The target is a DMP19 family protein from Herbaspirillum.

Target sequence: MSDVERQYWAVGCLSGEVYNGGFDQYFYNSSGATYSAAVDGLKAMGATTSLLLLQQAKQMIFGFADVPEETRARRSIQMSVESDALQQRLDELDKQFWKDPDNLAMRSEKFAISHGLVRAE

Starting nanobody binder, numbered sequentially along the chain: QVQLQESGGGLVQAGGSLRLSCAVSGITVSRNLMYWYRQAPGKQRELVAIILENGATTYADSAKGRFTISRDNTKNTVYLQMDNLKPEDTAVYYCNAFSGGKEYWGQGTQVTVSS

Computed backbone of the complex, before any changes:
Amino acid sequence: MSDVERQYWAVGCLSGEVYNGGFDQYFYNSSGATYSAAVDGLKAMGATTSLLLLQQAKQMIFGFADVPEETRARRSIQMSVESDALQQRLDELDKQFWKDPDNLAMRSEKFAISHGLVRAE
Amino acid sequence: QVQLQESGGGLVQAGGSLRLSCAVSGITVSRNLMYWYRQAPGKQRELVAIILENGATTYADSAKGRFTISRDNTKNTVYLQMDNLKPEDTAVYYCNAFSGGKEYWGQGTQVTVSS
Repeated sequence: MSDVERQYWAVGCLSGEVYNGGFDQYFYNSSGATYSAAVDGLKAMGATTSLLLLQQAKQMIFGFADVPEETRARRSIQMSVESDALQQRLDELDKQFWKDPDNLAMRSEKFAISHGLVRAE
Repeated sequence: QVQLQESGGGLVQAGGSLRLSCAVSGITVSRNLMYWYRQAPGKQRELVAIILENGATTYADSAKGRFTISRDNTKNTVYLQMDNLKPEDTAVYYCNAFSGGKEYWGQGTQVTVSS
């Protein structure tokens, strides 16, 4: 899978998980392994607000450390840092993401068409 | 021990400027999400500005274009430059740090903008 294909797929995974159950769910499920590609994809799409929301959620949970690729490792950290304060902060980020400040579906589709991942029309 | 200490608040007339400082010890400002919040009497605490570990910044709509968050990593200090102040900016301003499930608050500094 090319880098562009990984980025497109990763942004789709991010969006699907955050709309379903928020940033906490995104990292808790297997989709959390896509974090690095999602960051790169959001940058490439110019989705600046969504990128800043994702980076905040990552820092709030994982701190300065890299996001672990293994789902068990991510879940272990998420359980160890769980608190009412963290939940409130993640809820605030989820609400901002749900307002769709970058029109992410449109940006993702244009990115896919421009890179030949899907056919226009 | 972790400490966030705000300073620079005070009384200022509308249209004036203030610079708030948040001196931090026990944690590193470049390794934390650093926030400015404010709380006016009878209102919920609200976000004003964020600076991420990578230096990226974002602002609440009420602050955009008038306020600037910055930091000095060598002094381990975060700043809020507030220009063109309005009476509705009157509040206690709080410094906040968040990383890896850990949250720290300063005690706050009062900003009062007279009409």

All structures and mutation effects described here are computed predictions rather than measurements.

## Mutant 1

Problem: Is Y35K+G101S harmful or helpful to the complex with the target?

Solution: Very harmful, by prediction, so the starting design remains the current lead. In that design, binder Y35 hydrogen-bonds to target Q56, and binder G101 makes a backbone-to-backbone hydrogen bond with target M60. The mutant cannot be placed reliably on the target, and either mutation could be responsible.

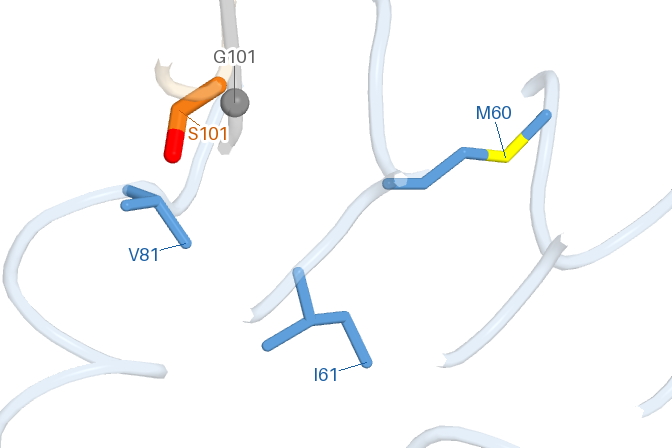
G101S laid onto the starting pose, with the old side chain gray, the new one orange and target M60, I61 and V81 blue. These views use one predicted model apiece and draw its polar contacts as dashes; only those that persist from model to model count as bonds in the text.

## Mutant 2

Problem: What does F98W+S99D do to affinity for the target?

Solution: It reduces predicted affinity. Binder F98 rests against target M60, A85, L86 and R89. Tryptophan loses A85 from that set and adds a backbone hydrogen bond to target Q59, while binder position 99 stays peripheral. Among other shifts, binder L33 loses target M60, so the larger ring may unsettle its neighbours.

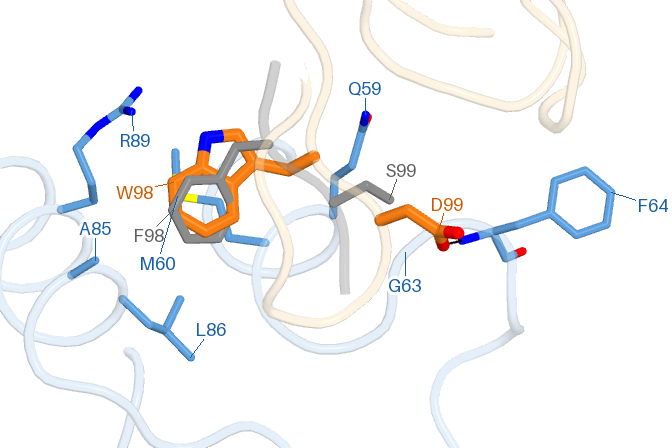
F98W+S99D near target Q59, M60, A85, L86 and R89.

## Mutant 3

Problem: What would you expect if E53H+F98V were applied to the binder?

Solution: Expect much weaker binding. In the current lead, binder E53 touches target F64, and binder F98 covers the patch around target M60 and L86. Valine may be too short to fill that space, though the mutant has no dependable pose to confirm it.

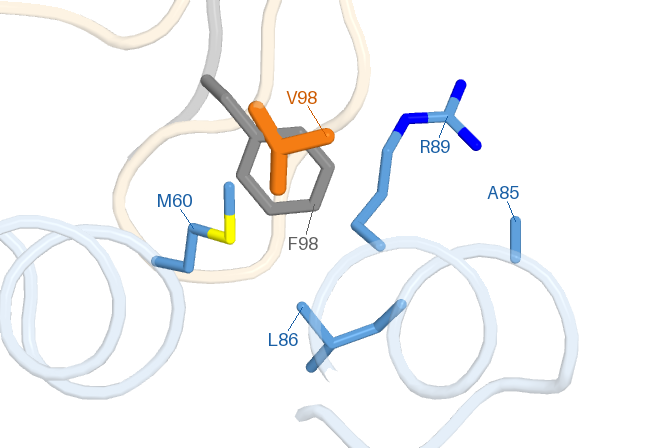
F98V with target M60, A85, L86 and R89.

## Mutant 4

Problem: Say whether L33I+E53D raises binding.

Solution: It does in the prediction, and this mutant becomes the current lead. Binder I33 keeps target Q56 and Q59 but loses M60, and the shorter binder D53 gives up target F64. Elsewhere, binder N32, Y35 and S99 gain packing against target F64, Q56 and Q59, respectively. These mixed gains and losses do not clearly explain the improvement.

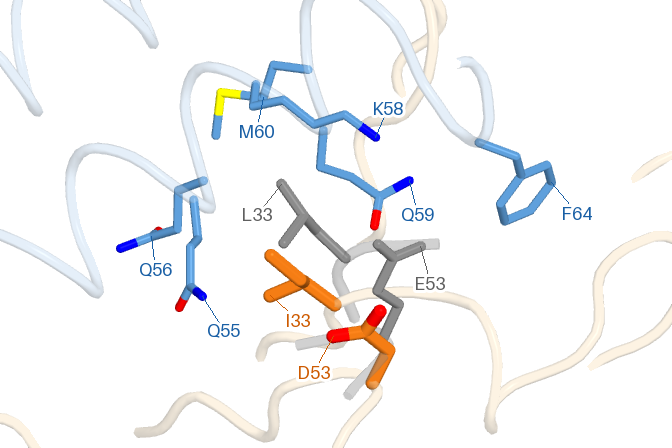
L33I+E53D near target Q55, Q56, Q59, M60 and F64.

## Mutant 5

Problem: Rate N32Y+S99G as positive, negative or null for affinity.

Solution: Positive, as modelled, and both mutations join the current lead. Binder position 32 trades packing against target F64 for a backbone hydrogen bond to target Q59, while binder position 99 loses its bond to that glutamine. Binder I33 reaches target M60, and binder Y35 switches from target Q56 to R89. Glycine's flexibility may let the loop settle differently, but neither mutation is isolated.

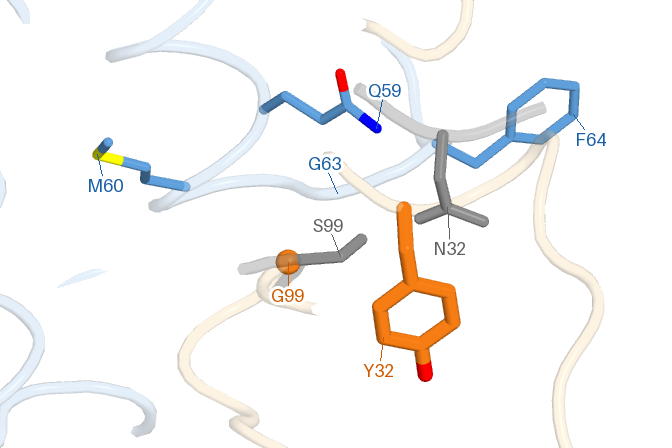
N32Y+S99G with target Q59, M60, G63 and F64.

## Mutant 6

Problem: Does I33F+Y35N+G100N harm or help the complex?

Solution: It is predicted to harm it greatly. In the current lead, binder I33 lies against target Q56, Q59 and M60, binder Y35 holds target R89, and binder G100 bonds to the target backbone. No reliable pose emerges for the mutant. Crowding at position 33 and lost reach at 35 are plausible causes.

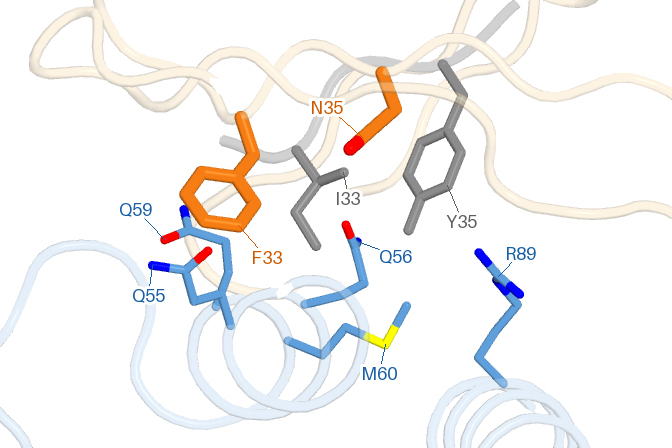
I33F+Y35N near target Q56, Q59, M60 and R89.

## Mutant 7

Problem: What should happen to binding with T28L+I33L+G100A?

Solution: Expect stronger binding; all three mutations pass into the current lead. Binder position 28 makes no lasting contact before or after, and the restored L33 has the same partners as isoleucine. Binder A100 keeps the backbone bonds to target Q59 and M60, and binder L52 gains contact with target L52. Alanine may steady the loop, although its own contribution is unknown.

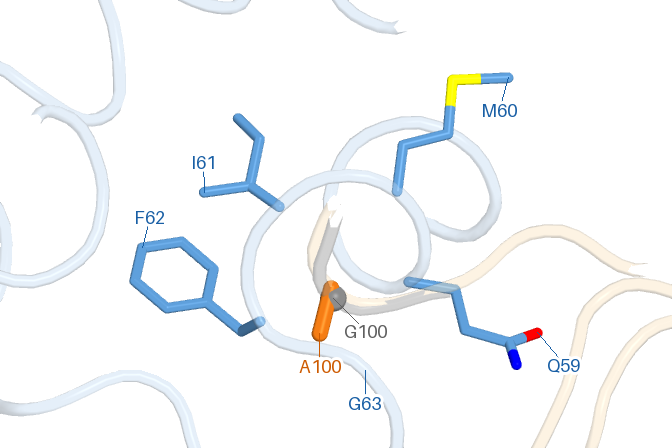
G100A beside target Q59, M60, I61, F62 and G63.

## Mutant 8

Problem: Does F98M+G99Y raise binding?

Solution: It doesn't; it sharply lowers predicted binding. Binder M98 keeps target M60, L86 and R89 but loses A85. Binder Y99 reaches target G63 and F64, where glycine only grazed Q59 and M60. Meanwhile, binder D53 loses its backbone bond to target Q59, and binder N54 its bond to target Q55. The added packing apparently cannot repay these losses.

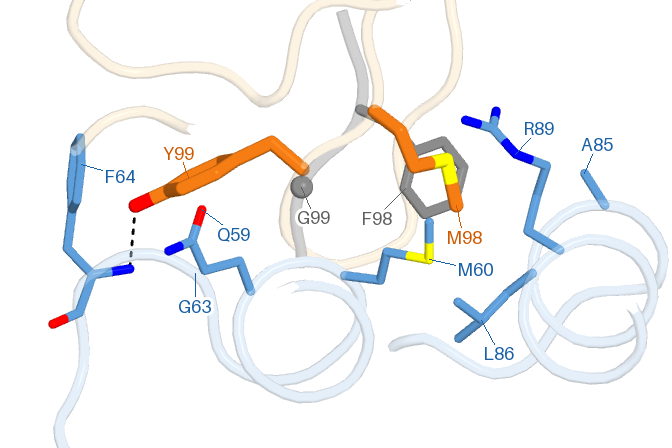
F98M+G99Y with target M60, G63, F64, A85, L86 and R89.

## Mutant 9

Problem: Is F98N+E103R positive, negative or null for affinity?

Solution: Strongly negative, by prediction, with no trustworthy pose. In the current lead, binder F98 lies against target R89 while binder E103 forms a salt bridge with it. The mutations remove the ring and put a like charge near that arginine, probably spoiling both packing and attraction.

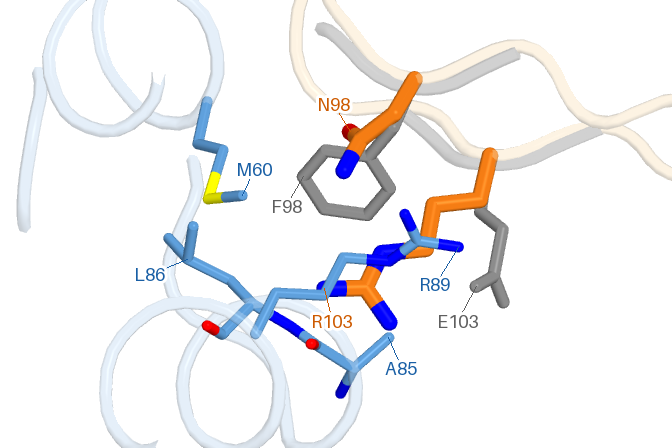
F98N+E103R laid onto the current lead's pose, with target M60, A85, L86 and R89.

## Mutant 10

Problem: Is L33A+N54T+A100P harmful or helpful?

Solution: Very harmful to the modelled complex. Binder A33 loses target Q56 and M60, and binder T54 lacks the bond to target Q55. Binder P100 touches target I61, F62, G63 and V81, but the backbone bonds from binder positions 100 and 101 disappear. Proline has no amide hydrogen and restricts the backbone, which may explain the broken pairing.

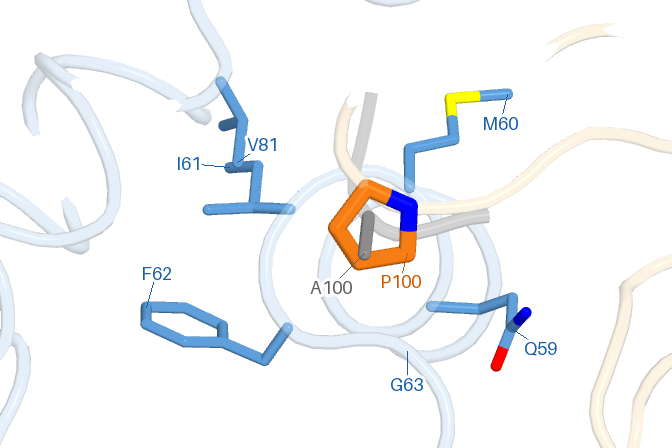
A100P near target Q59, M60, I61, F62, G63 and V81.

## Mutant 11

Problem: How does L52N+G101N affect affinity?

Solution: It greatly reduces computed affinity and leaves the pose uncertain. Binder L52 normally nestles against target L52, Q55 and Q56, a surface that polar asparagine may cover poorly. Binder G101 pairs with the backbone of target M60, where an added side chain could strain the loop.

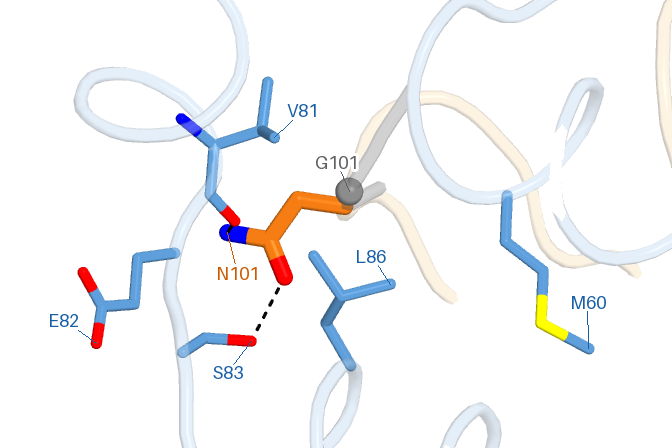
G101N with target M60, V81, E82, S83 and L86.

## Mutant 12

Problem: What would you expect from I50E+D53Y+G101N?

Solution: Expect far weaker binding. In the current lead, binder I50 only brushes target Q56, but binder D53 now hydrogen-bonds to target Q59 and touches F64. Tyrosine may not fit there, and binder G101, the backbone partner of target M60, is again replaced. Without a credible pose, the cause stays unresolved.

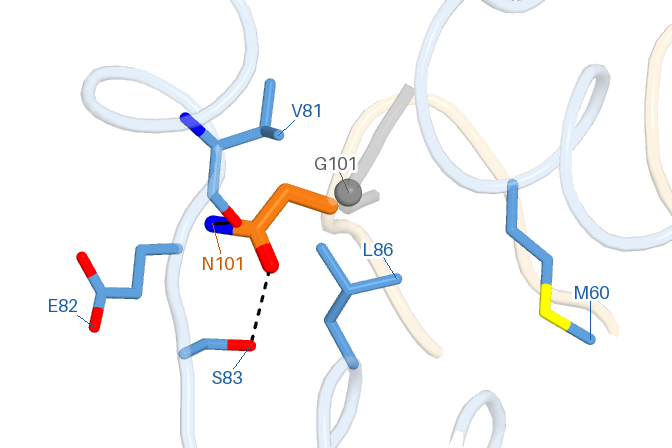
G101N beside target M60, V81, E82, S83 and L86.

## Mutant 13

Problem: Say whether S30T+L33N+G101S raises binding.

Solution: It doesn't; predicted binding falls steeply. Binder position 30 stays marginal. Binder S101 keeps the backbone bond to target M60 and adds hydrogen bonds to target V81 and S83. However, binder N33 loses target Q56 and M60, and binder Y35 loses target R89. New polar contacts seem a poor exchange for that central packing.

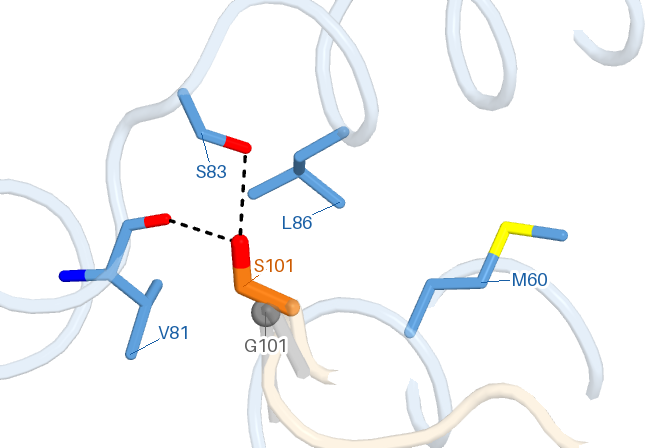
G101S with target M60, V81, S83 and L86.

## Mutant 14

Problem: Rate the effect of L33Q+F98W+A100H on affinity.

Solution: Strongly negative in the prediction. Binder L33, F98 and A100 all meet target M60, the first two through packing and the last through its backbone. Added polarity and bulk around this methionine probably disrupt the fit, though the mutant's placement is too uncertain to show how.

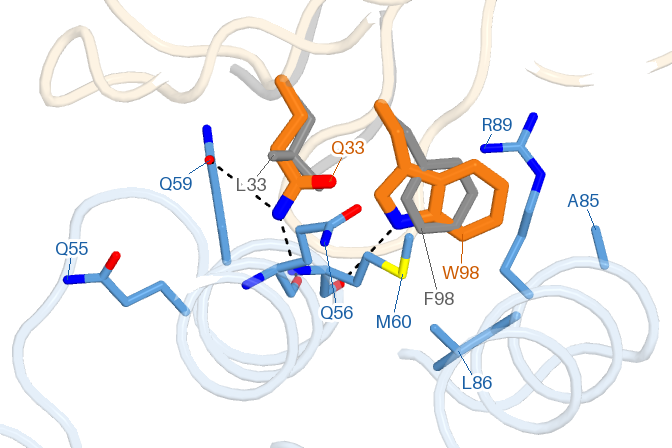
L33Q+F98W near target Q56, Q59, M60, L86 and R89.

## Mutant 15

Problem: Does N54I+T58W help or harm the complex?

Solution: It harms the predicted complex. Binder I54 touches target Q55 but cannot make asparagine's side-chain hydrogen bond. Binder W58 leans on target L52, which threonine hardly reached, and binder R31 and Y32 gain backbone bonds to target Q59. The lost bond may matter, but contacts alone do not explain the decline.

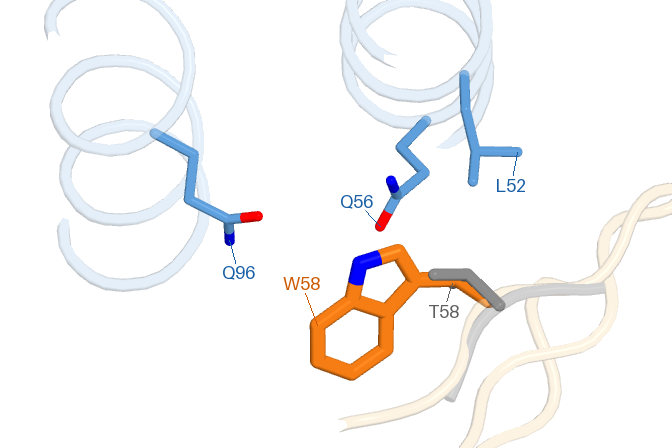
T58W with target L52, Q56 and Q96.

## Mutant 16

Problem: What does F98L+G99K do to affinity?

Solution: It reduces modelled affinity severely, and no convincing pose remains. Leucine is hydrophobic but lacks the broad ring that binder F98 lays against target M60, A85, L86 and R89. Lysine adds bulk and charge where binder G99 skims target Q59 and M60. Either could upset the loop.

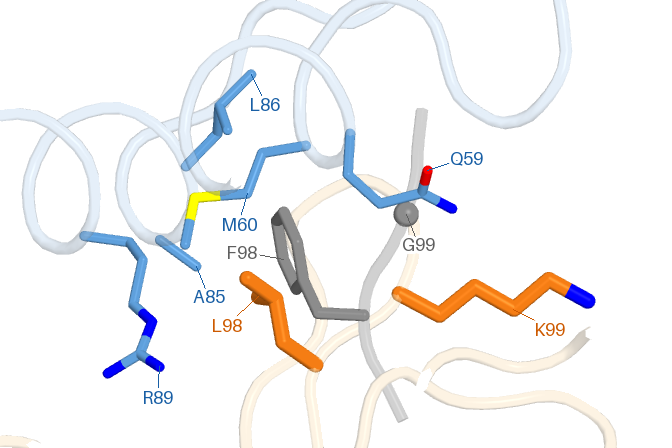
F98L+G99K near target Q59, M60, A85, L86 and R89.

## Mutant 17

Problem: What would you expect if the binder carried R31A+G101T?

Solution: Expect much weaker binding. Alanine removes most of the side chain that binder R31 rests on target F64, and branched threonine may distort the pairing of binder position 101 with target M60. Both explanations are tentative because the mutant cannot be positioned reliably.

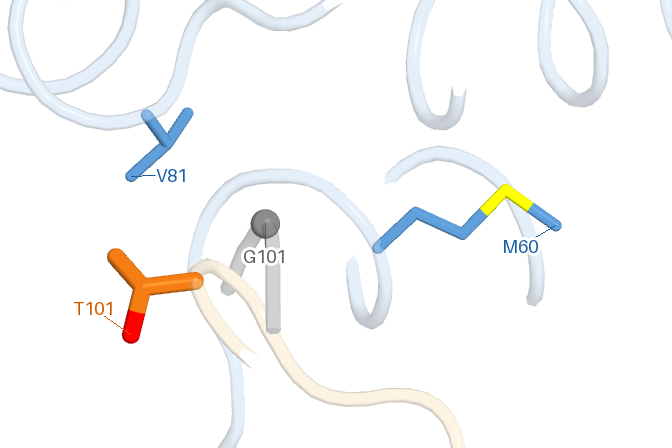
G101T beside target M60 and V81.

## What the target wants

The best design is mutant 7, which carries T28L+N32Y+E53D+S99G+G100A relative to the start. It is predicted to bind far better than the starting nanobody, with a confidently modelled interface.

Final sequence: QVQLQESGGGLVQAGGSLRLSCAVSGILVSRYLMYWYRQAPGKQRELVAIILDNGATTYADSAKGRFTISRDNTKNTVYLQMDNLKPEDTAVYYCNAFGAGKEYWGQGTQVTVSS

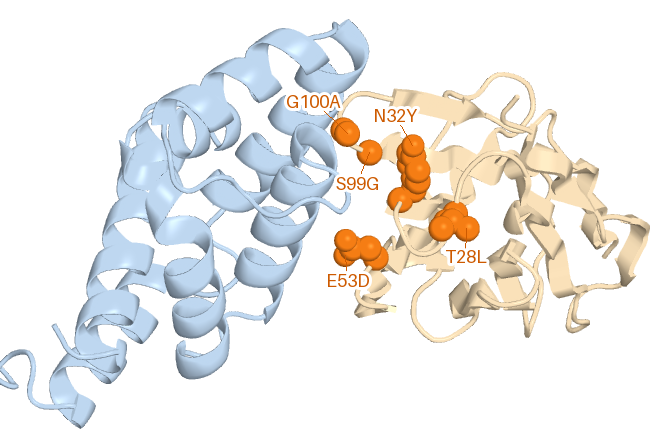
The final complex, with the target pale blue, the binder pale orange and side chains that differ from the start as orange spheres.

The predictions favor hydrophobic packing around target M60. That means phenylalanine at binder position 98 and leucine or isoleucine at 33, with binder L52 covering the neighbouring helix surface. They also favor a compact binder loop, G99, A100 and G101, whose last two residues hydrogen-bond to the target backbone at Q59 and M60.

Polar partners surround this core. Binder Y35 and N96 hydrogen-bond to target R89, and binder E103 supplies the opposite charge. The short side chains of binder D53 and N54 suit target Q59 and Q55, respectively, while binder R31 rests on target F64.

The predictions argue against replacing binder F98 or G101, putting small or polar residues at 33, adding bulk at 99 or 100, or reversing the charge at 103. Extra contacts are no guarantee of improvement when existing ones are lost. Because every mutant combines mutations, these preferences are inferred from patterns rather than established for single residues.